The starting design was an antibody Fv modelled against a NUDIX hydrolase from a Thermoleophilaceae bacterium. None of these binders was made or tested; their structures and binding effects are all predictions.

Target: MTREFSAGGLVLRRRDGIVEAALIRTKRGATAIPKGHPDPGETAEEAALREVREESGLVAETIEPLGEVKYVYQRGGIPRPKTVAFYLMRFLSGDVADHDDEVTEAFWIRLEDTVAKLTYEGERRIATTALTRVAEADFDL

Starting design: VH: EVQLVESGGGLVQPGGSLRLSCAASEFSIFGTSFSWVRQAPGKGLEWVSVITFTGRPYYADSVKGRFTISRDNSKNTLYLQMNSLRAEDTGVYYCARNRGSRFRYWGQGTLVTVSS VL: DIQMTQSPSSLSASVGDRVTITCQASQDISFYLNWYQQKPGKAPKLLIFDADDLETGVPSRFSASGSGTDFTFTISSLQPEDIATYYCHQGLEWPWTFGQGTRLEIK

Folding the sequences together gives this model.
Amino acid sequence: MTREFSAGGLVLRRRDGIVEAALIRTKRGATAIPKGHPDPGETAEEAALREVREESGLVAETIEPLGEVKYVYQRGGIPRPKTVAFYLMRFLSGDVADHDDEVTEAFWIRLEDTVAKLTYEGERRIATTALTRVAEADFDL
Amino acid sequence: EVQLVESGGGLVQPGGSLRLSCAASEFSIFGTSFSWVRQAPGKGLEWVSVITFTGRPYYADSVKGRFTISRDNSKNTLYLQMNSLRAEDTGVYYCARNRGSRFRYWGQGTLVTVSS
Amino acid sequence: DIQMTQSPSSLSASVGDRVTITCQASQDISFYLNWYQQKPGKAPKLLIFDADDLETGVPSRFSASGSGTDFTFTISSLQPEDIATYYCHQGLEWPWTFGQGTRLEIK
């Protein structure tokens, strides 16, 4: 059974002393971290950077891995295992208004508010990890 | 509205060369992936090449070593340099903007005829 | 390379008919399967991606299903504007490959 794989990125910036993260709103109304399937030959990191650019309009660079979310979902009555690898990212340039039409909205929010806003449990865990890592490390944001 | 416009097609002899252009408008080509897809007369679609958002090129085996995909961000234009052309390269060449493996936006196509 | 085989190669149907096209991959491609419509003289248009996800703006009479090696594309009630050739396409690995196409005509 082939495990499905996606990669995504939580882009951070510091603005007026406040660390913000970029999230998206999907066509189905979920609030999520940008993510998607790798193209053939992409590393997980490359796919995450591309999906961030496409879904949020942002150019970013990777700081470090944030971990994986693993789950099994049903499609056509068949259980399908899926893994999503997430990366912590530093904002470089771009504008959330330039998101593509795969999402209805891309926006900045205080990092500390992301856990309450995210629709999916696994992504809330990723945001919690990001909060811990930002508190522990002196990232240049 | 996103637009892709191909040009540079024409009649060329076997062994000849041709450069196709794909001009993009209403969006920047910087940081996105693009493909060339061709269609021989009366036949189906064949993927030819992609340039990824990081600038890495990939090719179908049938054109590898003969074709080169590239882009010029300052001109917002993609290119396909086709060398050592063969009769089987005849067809309409479409430029397409990728979203993952999906070809979401397509140009109108430009005809390449390789014939003596 | 992953070979994609469509069935049938051509078909005729009446307005209002349910139309089904199948696509078989030579190896497991999970859900990395897209469907395109190409009207005569036009560039292809993406209808369905990731096996069953409908592209924005595509009418709901179009649907698809499947995973692994066997995929199905359905038009629930054929309309005159659906005259086209339909292609499946695998996006799992290079080289990306298309099925040979299914030409759909209206009786």

Numbering runs sequentially along each chain. Antibody residues are labelled heavy or light, and the rest are the target's.

In CDR-H3, heavy Arg99 formed salt bridges with Glu51, Glu54, Glu55 and Asp100, while heavy Arg102 paired with Glu102, and heavy Arg104 with Asp101 and Glu102. Heavy Phe53 lay against the helix bearing Glu46, Leu49 and Arg50. Light Trp94 and light Trp96 covered Pro40, light Tyr32 met His37, and light Asp52 paired with Arg75. Each round began from the best design so far, called the template.

Round 1 swapped heavy serine 101 to arginine, for a large predicted gain. The serine had only grazed Asp39. The arginine lay along Asp39 and Pro40 and hydrogen-bonded to the Pro38 backbone, suggesting that its reach suited this loop. Elsewhere, heavy Tyr105 gained a hydrogen bond to Asp101, while some light-chain packing lapsed. The swap entered the template.

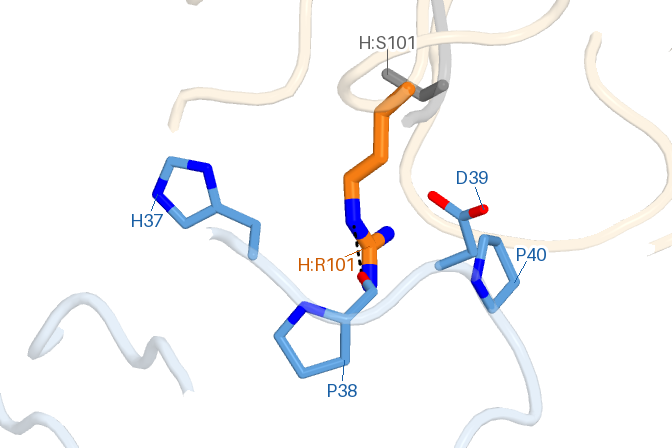
Heavy serine 101 (gray) to arginine (orange), with the target's His37, Pro38, Asp39 and Pro40 in blue. Each close-up shows one of several predicted models, with close polar atoms joined by dashes; the text goes by what most predictions agree on, which may be fewer bonds.

In round 2, light tyrosine 32 to proline was predicted to be harmless. A faint touch on His37 disappeared, and heavy Arg101 traded its contacts with Pro38, Asp39 and Pro40 for packing on His37, so those contacts were apparently replaceable. The template was unchanged.

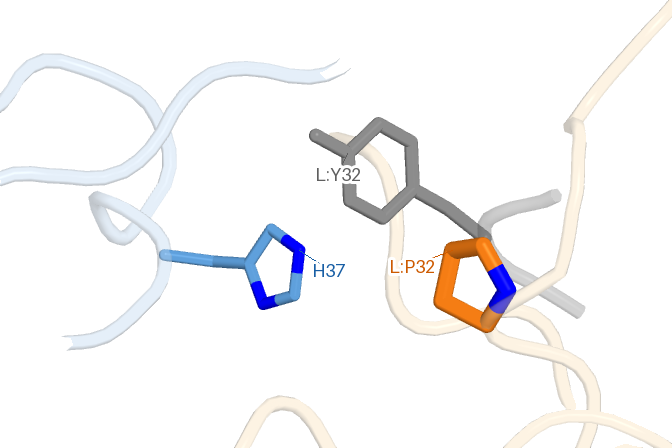
Light tyrosine 32 to proline, beside the target's His37.

Heavy arginine 104 to glutamate, in round 3, brought a large predicted loss. The arginine had paired with Asp101 and Glu102, and the variant could not be placed reliably on the target. Setting a negative charge beside those carboxylates probably turned attraction into repulsion. The swap was dropped.

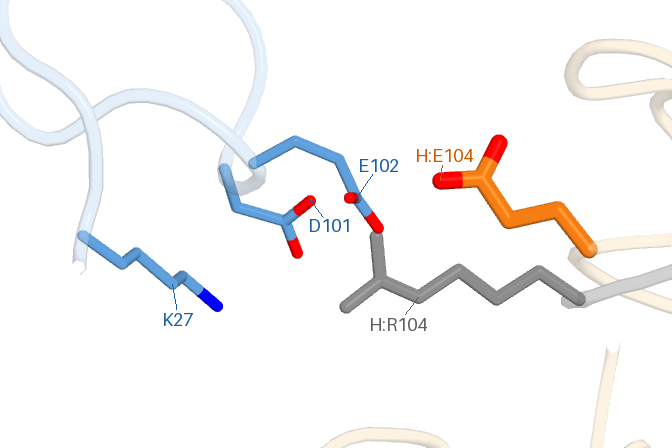
Heavy arginine 104 to glutamate, with the target's Lys27, Asp101 and Glu102.

Round 4 combined heavy arginine 99 to lysine, heavy arginine 102 to tyrosine, light serine 30 to glycine and light aspartate 52 to proline. The set was predicted to diminish binding sharply and was discarded. No trustworthy model of the complex emerged. All the replaced residues except the serine had made salt bridges, so disrupted charge pairing was a plausible cause, though no single swap could be blamed.

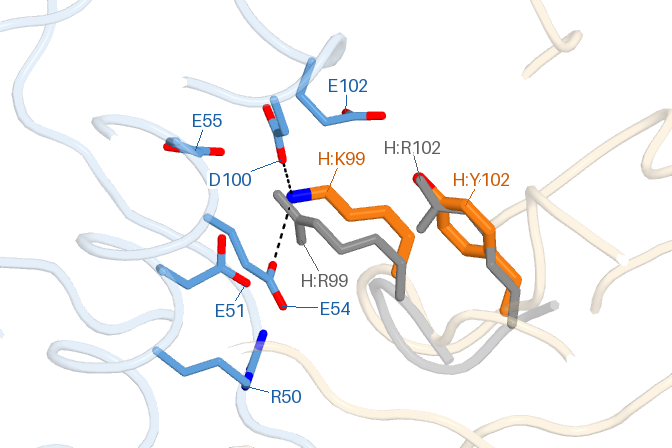
Heavy arginine 99 to lysine and heavy arginine 102 to tyrosine, near the target's Glu51, Glu54, Glu55, Asp100 and Glu102.

Round 5 took heavy threonine 54 to isoleucine, heavy arginine 101 to glycine, light tyrosine 32 to phenylalanine and light aspartate 50 to leucine, for a predicted loss. The isoleucine still rested on Glu46, the leucine kept a backbone hydrogen bond to Arg75, and the phenylalanine settled against His37. Glycine, lacking a side chain, gave up the hold on Pro38, Asp39 and Pro40, which may have contributed. None was kept.

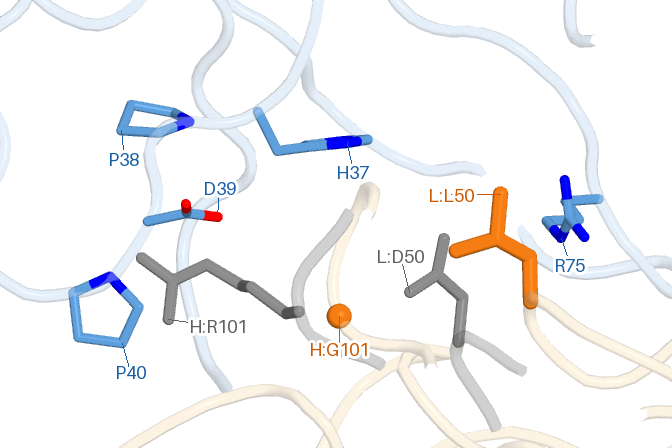
Heavy arginine 101 to glycine and light aspartate 50 to leucine, with the target's His37 through Pro40 and Arg75.

Swapping light aspartate 50 to asparagine in round 6 left predicted binding about level, and the template stood. The hydrogen bond to Arg75 ran through backbone and survived, suggesting that the side chain's charge mattered little.

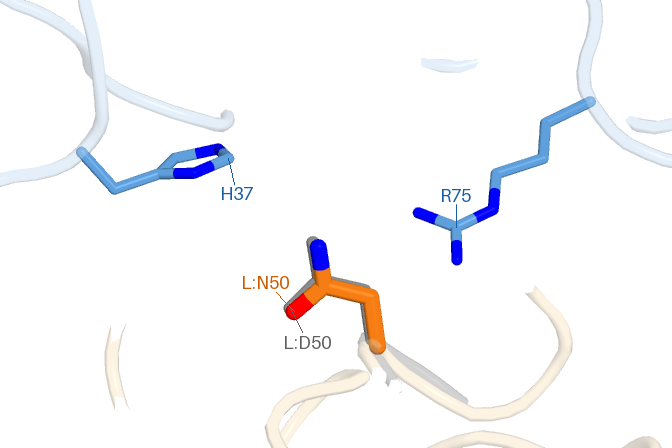
Light aspartate 50 to asparagine, near the target's His37 and Arg75.

Round 7, light leucine 92 to threonine, was predicted to be neutral and was not adopted. Both side chains merely brushed Pro40, so there was probably little to lose.

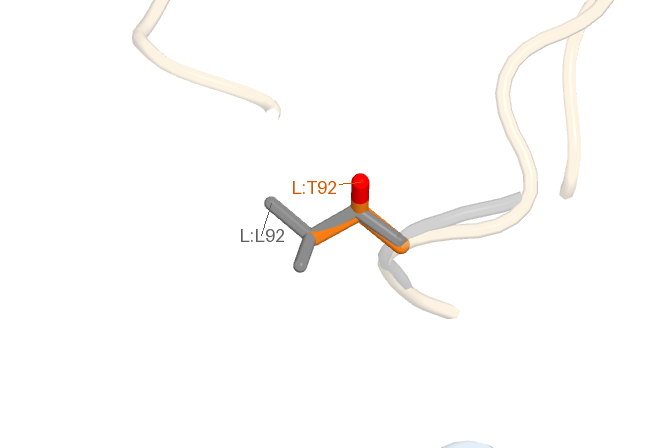
Light leucine 92 to threonine, with no target residue near enough to show.

In round 8, heavy tyrosine 58 to isoleucine made no appreciable predicted difference. A glancing contact with Gly41 vanished, and heavy Arg56 lost its hydrogen bond to the Gly41 backbone and its salt bridge with Glu46. The contacts did not explain why this cost so little. The tyrosine stayed.

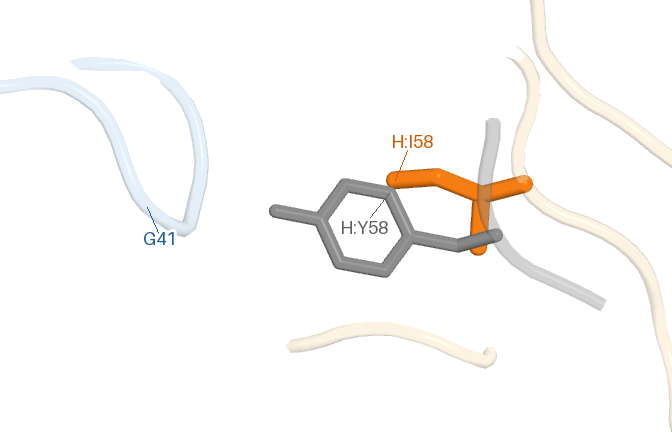
Heavy tyrosine 58 to isoleucine, beside the target's Gly41.

Round 9 swapped heavy serine 33 to proline, which was predicted to boost binding. Where the serine had skimmed Asp39, the proline pressed against Arg50. Its ring may have offered a nonpolar surface to that long side chain, or steadied CDR-H1. The proline joined the template.

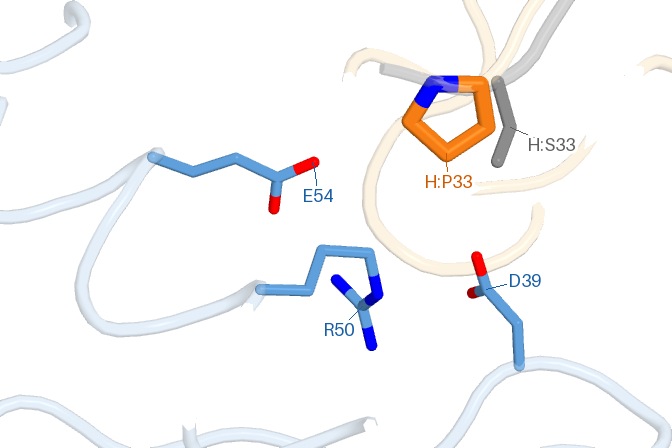
Heavy serine 33 to proline, with the target's Asp39, Arg50 and Glu54.

Round 10 brought together heavy arginine 101 to glutamine, light threonine 56 to arginine, light glutamate 93 to aspartate and light tryptophan 96 to glutamate. The predicted loss was large. Heavy Gln101 leaned on His37 instead of Asp39 and Pro40, light Glu96 no longer covered Pro40, and light Asp93 remained marginal. Light Arg56 gained a salt bridge with Asp101, but the lost packing around Pro40 may have outweighed it. The set was abandoned.

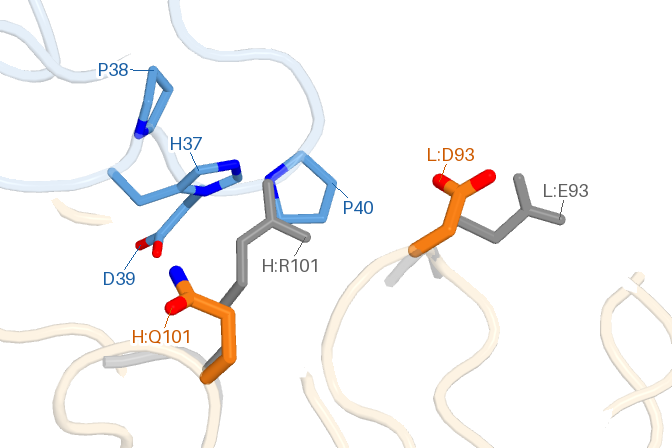
Heavy arginine 101 to glutamine and light glutamate 93 to aspartate, by the target's His37 through Pro40.

In round 11, heavy serine 28 to glutamine, heavy proline 33 to serine, heavy arginine 99 to lysine and light phenylalanine 31 to tryptophan were together predicted to be very harmful. Heavy Gln28 and light Trp31 made much the same contacts as their predecessors. However, the proline's packing on Arg50 was gone, and heavy Lys99 missed Glu55 while keeping the other salt bridges. Either loss could have mattered, and the template was retained.

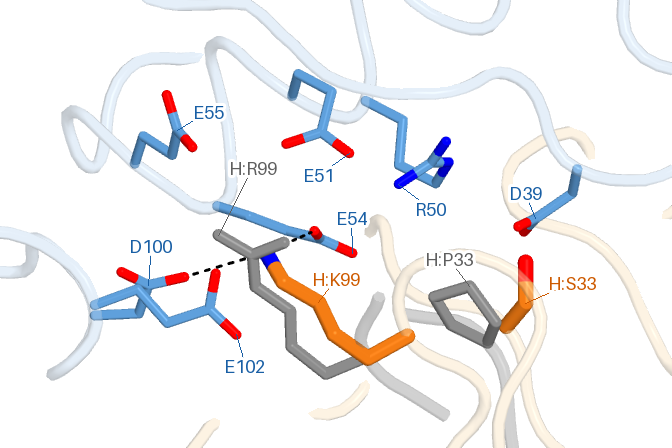
Heavy arginine 99 to lysine and heavy proline 33 to serine, with target residues including Arg50, Glu51, Glu54 and Glu55.

Round 12 swapped heavy arginine 99 to histidine, and predicted binding fell steeply. The histidine hydrogen-bonded to Asp100 and Glu102 but formed none of the old salt bridges. Shorter and mostly neutral, it probably could not replace a positive group spanning the acidic cluster. The arginine remained.

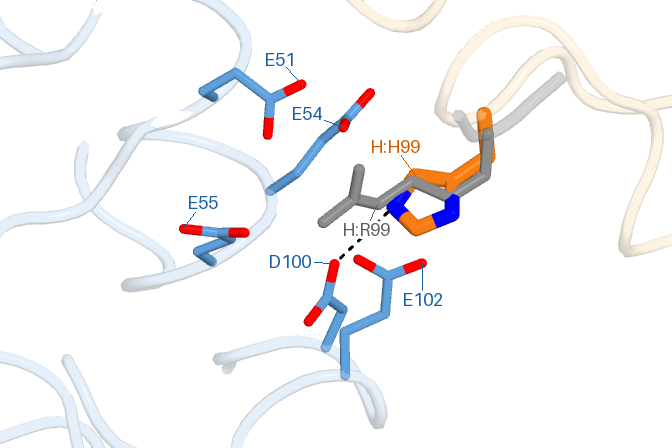
Heavy arginine 99 to histidine, among the target's Glu51, Glu54, Glu55, Asp100 and Glu102.

Round 13 combined heavy threonine 54 to valine, heavy glycine 100 to threonine, light tyrosine 32 to phenylalanine and light tryptophan 94 to tyrosine, for a predicted gain. The glycine had made no lasting contact, whereas heavy Thr100 nestled against His37 and hydrogen-bonded to Arg50 and Glu51. Light Phe32 also closed on His37, and heavy Val54 stayed on Glu46. Light Tyr94 still covered Pro40, without the former hydrogen bond. Fuller packing around His37 and the new polar contacts may have helped, but no swap was isolated. All four entered the template.

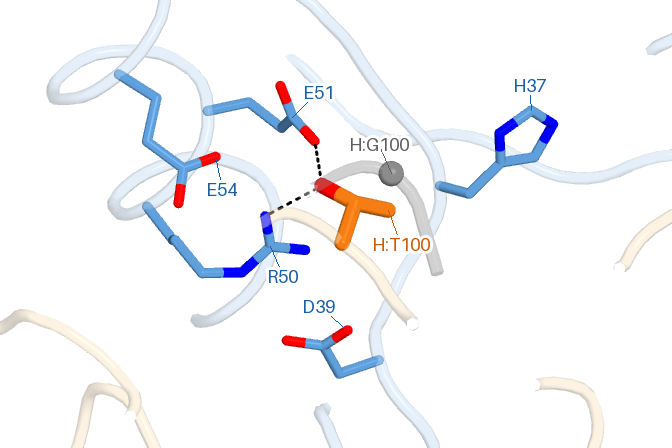
Heavy glycine 100 to threonine, with the target's His37, Asp39, Arg50, Glu51 and Glu54.

Round 14 took heavy proline 33 to valine, heavy arginine 101 to serine, heavy arginine 104 to lysine and light phenylalanine 31 to isoleucine, a set predicted to be harmless. Packing thinned at Arg50, Pro40, Glu4, His37 and Arg75. Heavy Ser101, however, hydrogen-bonded to Asp39, and heavy Lys104 paired with Glu102 as well as Asp101. These polar contacts may have compensated. The template did not change.

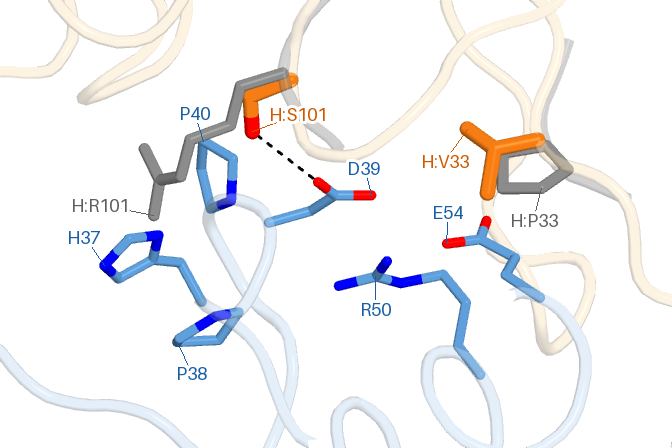
Heavy arginine 101 to serine and heavy proline 33 to valine, near the target's His37 through Pro40, Arg50 and Glu54.

In round 15, heavy arginine 99 to tyrosine, heavy threonine 100 to tyrosine, light phenylalanine 31 to aspartate and light glycine 91 to threonine were predicted to diminish binding greatly. Both tyrosines hydrogen-bonded within the acidic patch, but the arginine's salt bridges were gone, a likely cost. Light Asp31 lost the ring's contacts with Glu4, His37 and Arg75, and light Thr91 stayed peripheral. Nothing was carried forward.

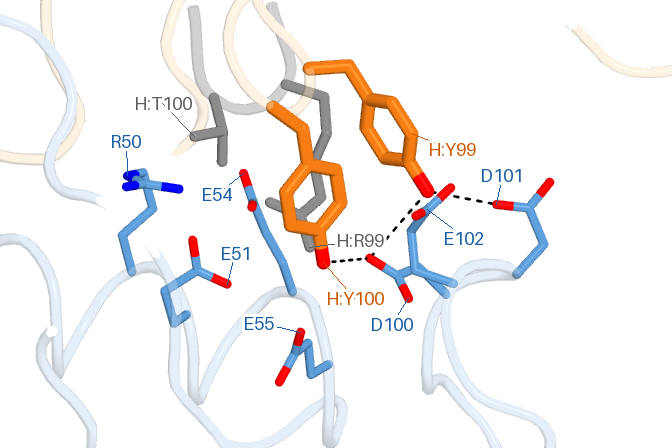
Heavy arginine 99 to tyrosine and heavy threonine 100 to tyrosine, with target residues including Glu51, Glu55, Asp100, Asp101 and Glu102.

Round 16 swapped light serine 30 to aspartate, with no clear predicted effect. A fleeting touch on Arg80 became a salt bridge, and light Phe31 also came to rest on Arg80. Perhaps the cost of stripping water from the charges offset their attraction. The swap was not kept.

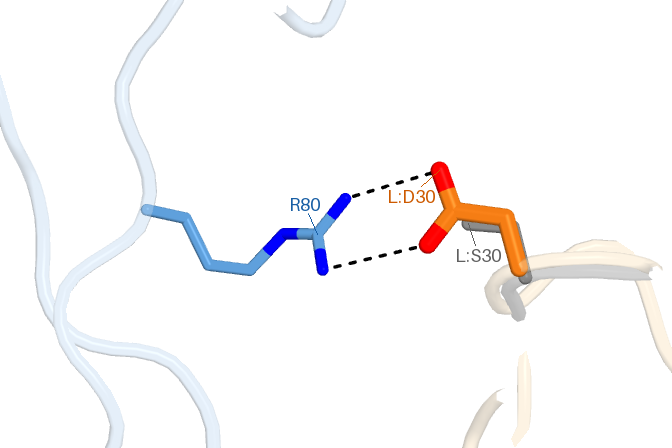
Light serine 30 to aspartate, beside the target's Arg80.

The best design was the template from round 13, a large predicted gain over the start, with a confidently modelled interface. It carried heavy Pro33, heavy Val54, heavy Thr100, heavy Arg101, light Phe32 and light Tyr94.

Final design: VH: EVQLVESGGGLVQPGGSLRLSCAASEFSIFGTPFSWVRQAPGKGLEWVSVITFVGRPYYADSVKGRFTISRDNSKNTLYLQMNSLRAEDTGVYYCARNRTRRFRYWGQGTLVTVSS VL: DIQMTQSPSSLSASVGDRVTITCQASQDISFFLNWYQQKPGKAPKLLIFDADDLETGVPSRFSASGSGTDFTFTISSLQPEDIATYYCHQGLEYPWTFGQGTRLEIK

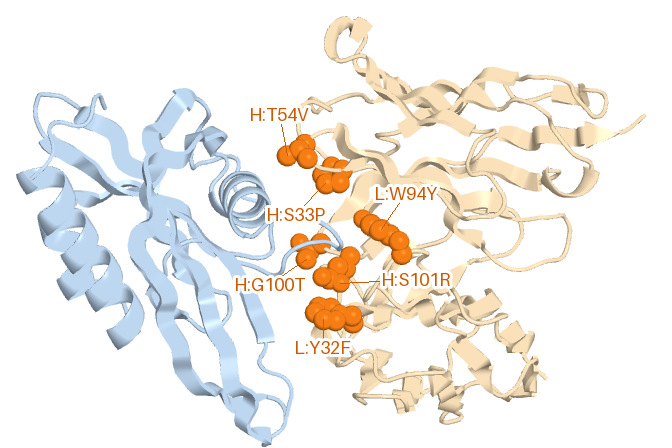
The final complex, with the target pale blue, the antibody pale orange and the side chains that differ from the start as orange spheres.

Above all, the predictions favored positive charge in CDR-H3 facing the target's acidic patch. Heavy position 99 called for arginine, as every design without it fared far worse, although only histidine was tried alone. Heavy position 104 accepted lysine within a set but rejected glutamate. Arginine at heavy 101, along Asp39 and Pro40, and proline at heavy 33, against Arg50, were each predicted to be helpful, though one set replaced both without a net cost.

The favored design also placed a small hydroxyl-bearing side chain at heavy 100 and aromatic rings at light 31, 32, 94 and 96, around His37 and Pro40. That evidence came from combined swaps, and light 32 tolerated proline. Single swaps at light 30, 50 and 92 and heavy 58 offered little, even with a new salt bridge. The predictions argued against an acid facing Asp101 and Glu102, against giving up heavy Arg99 and, less certainly, against uncovering Pro40.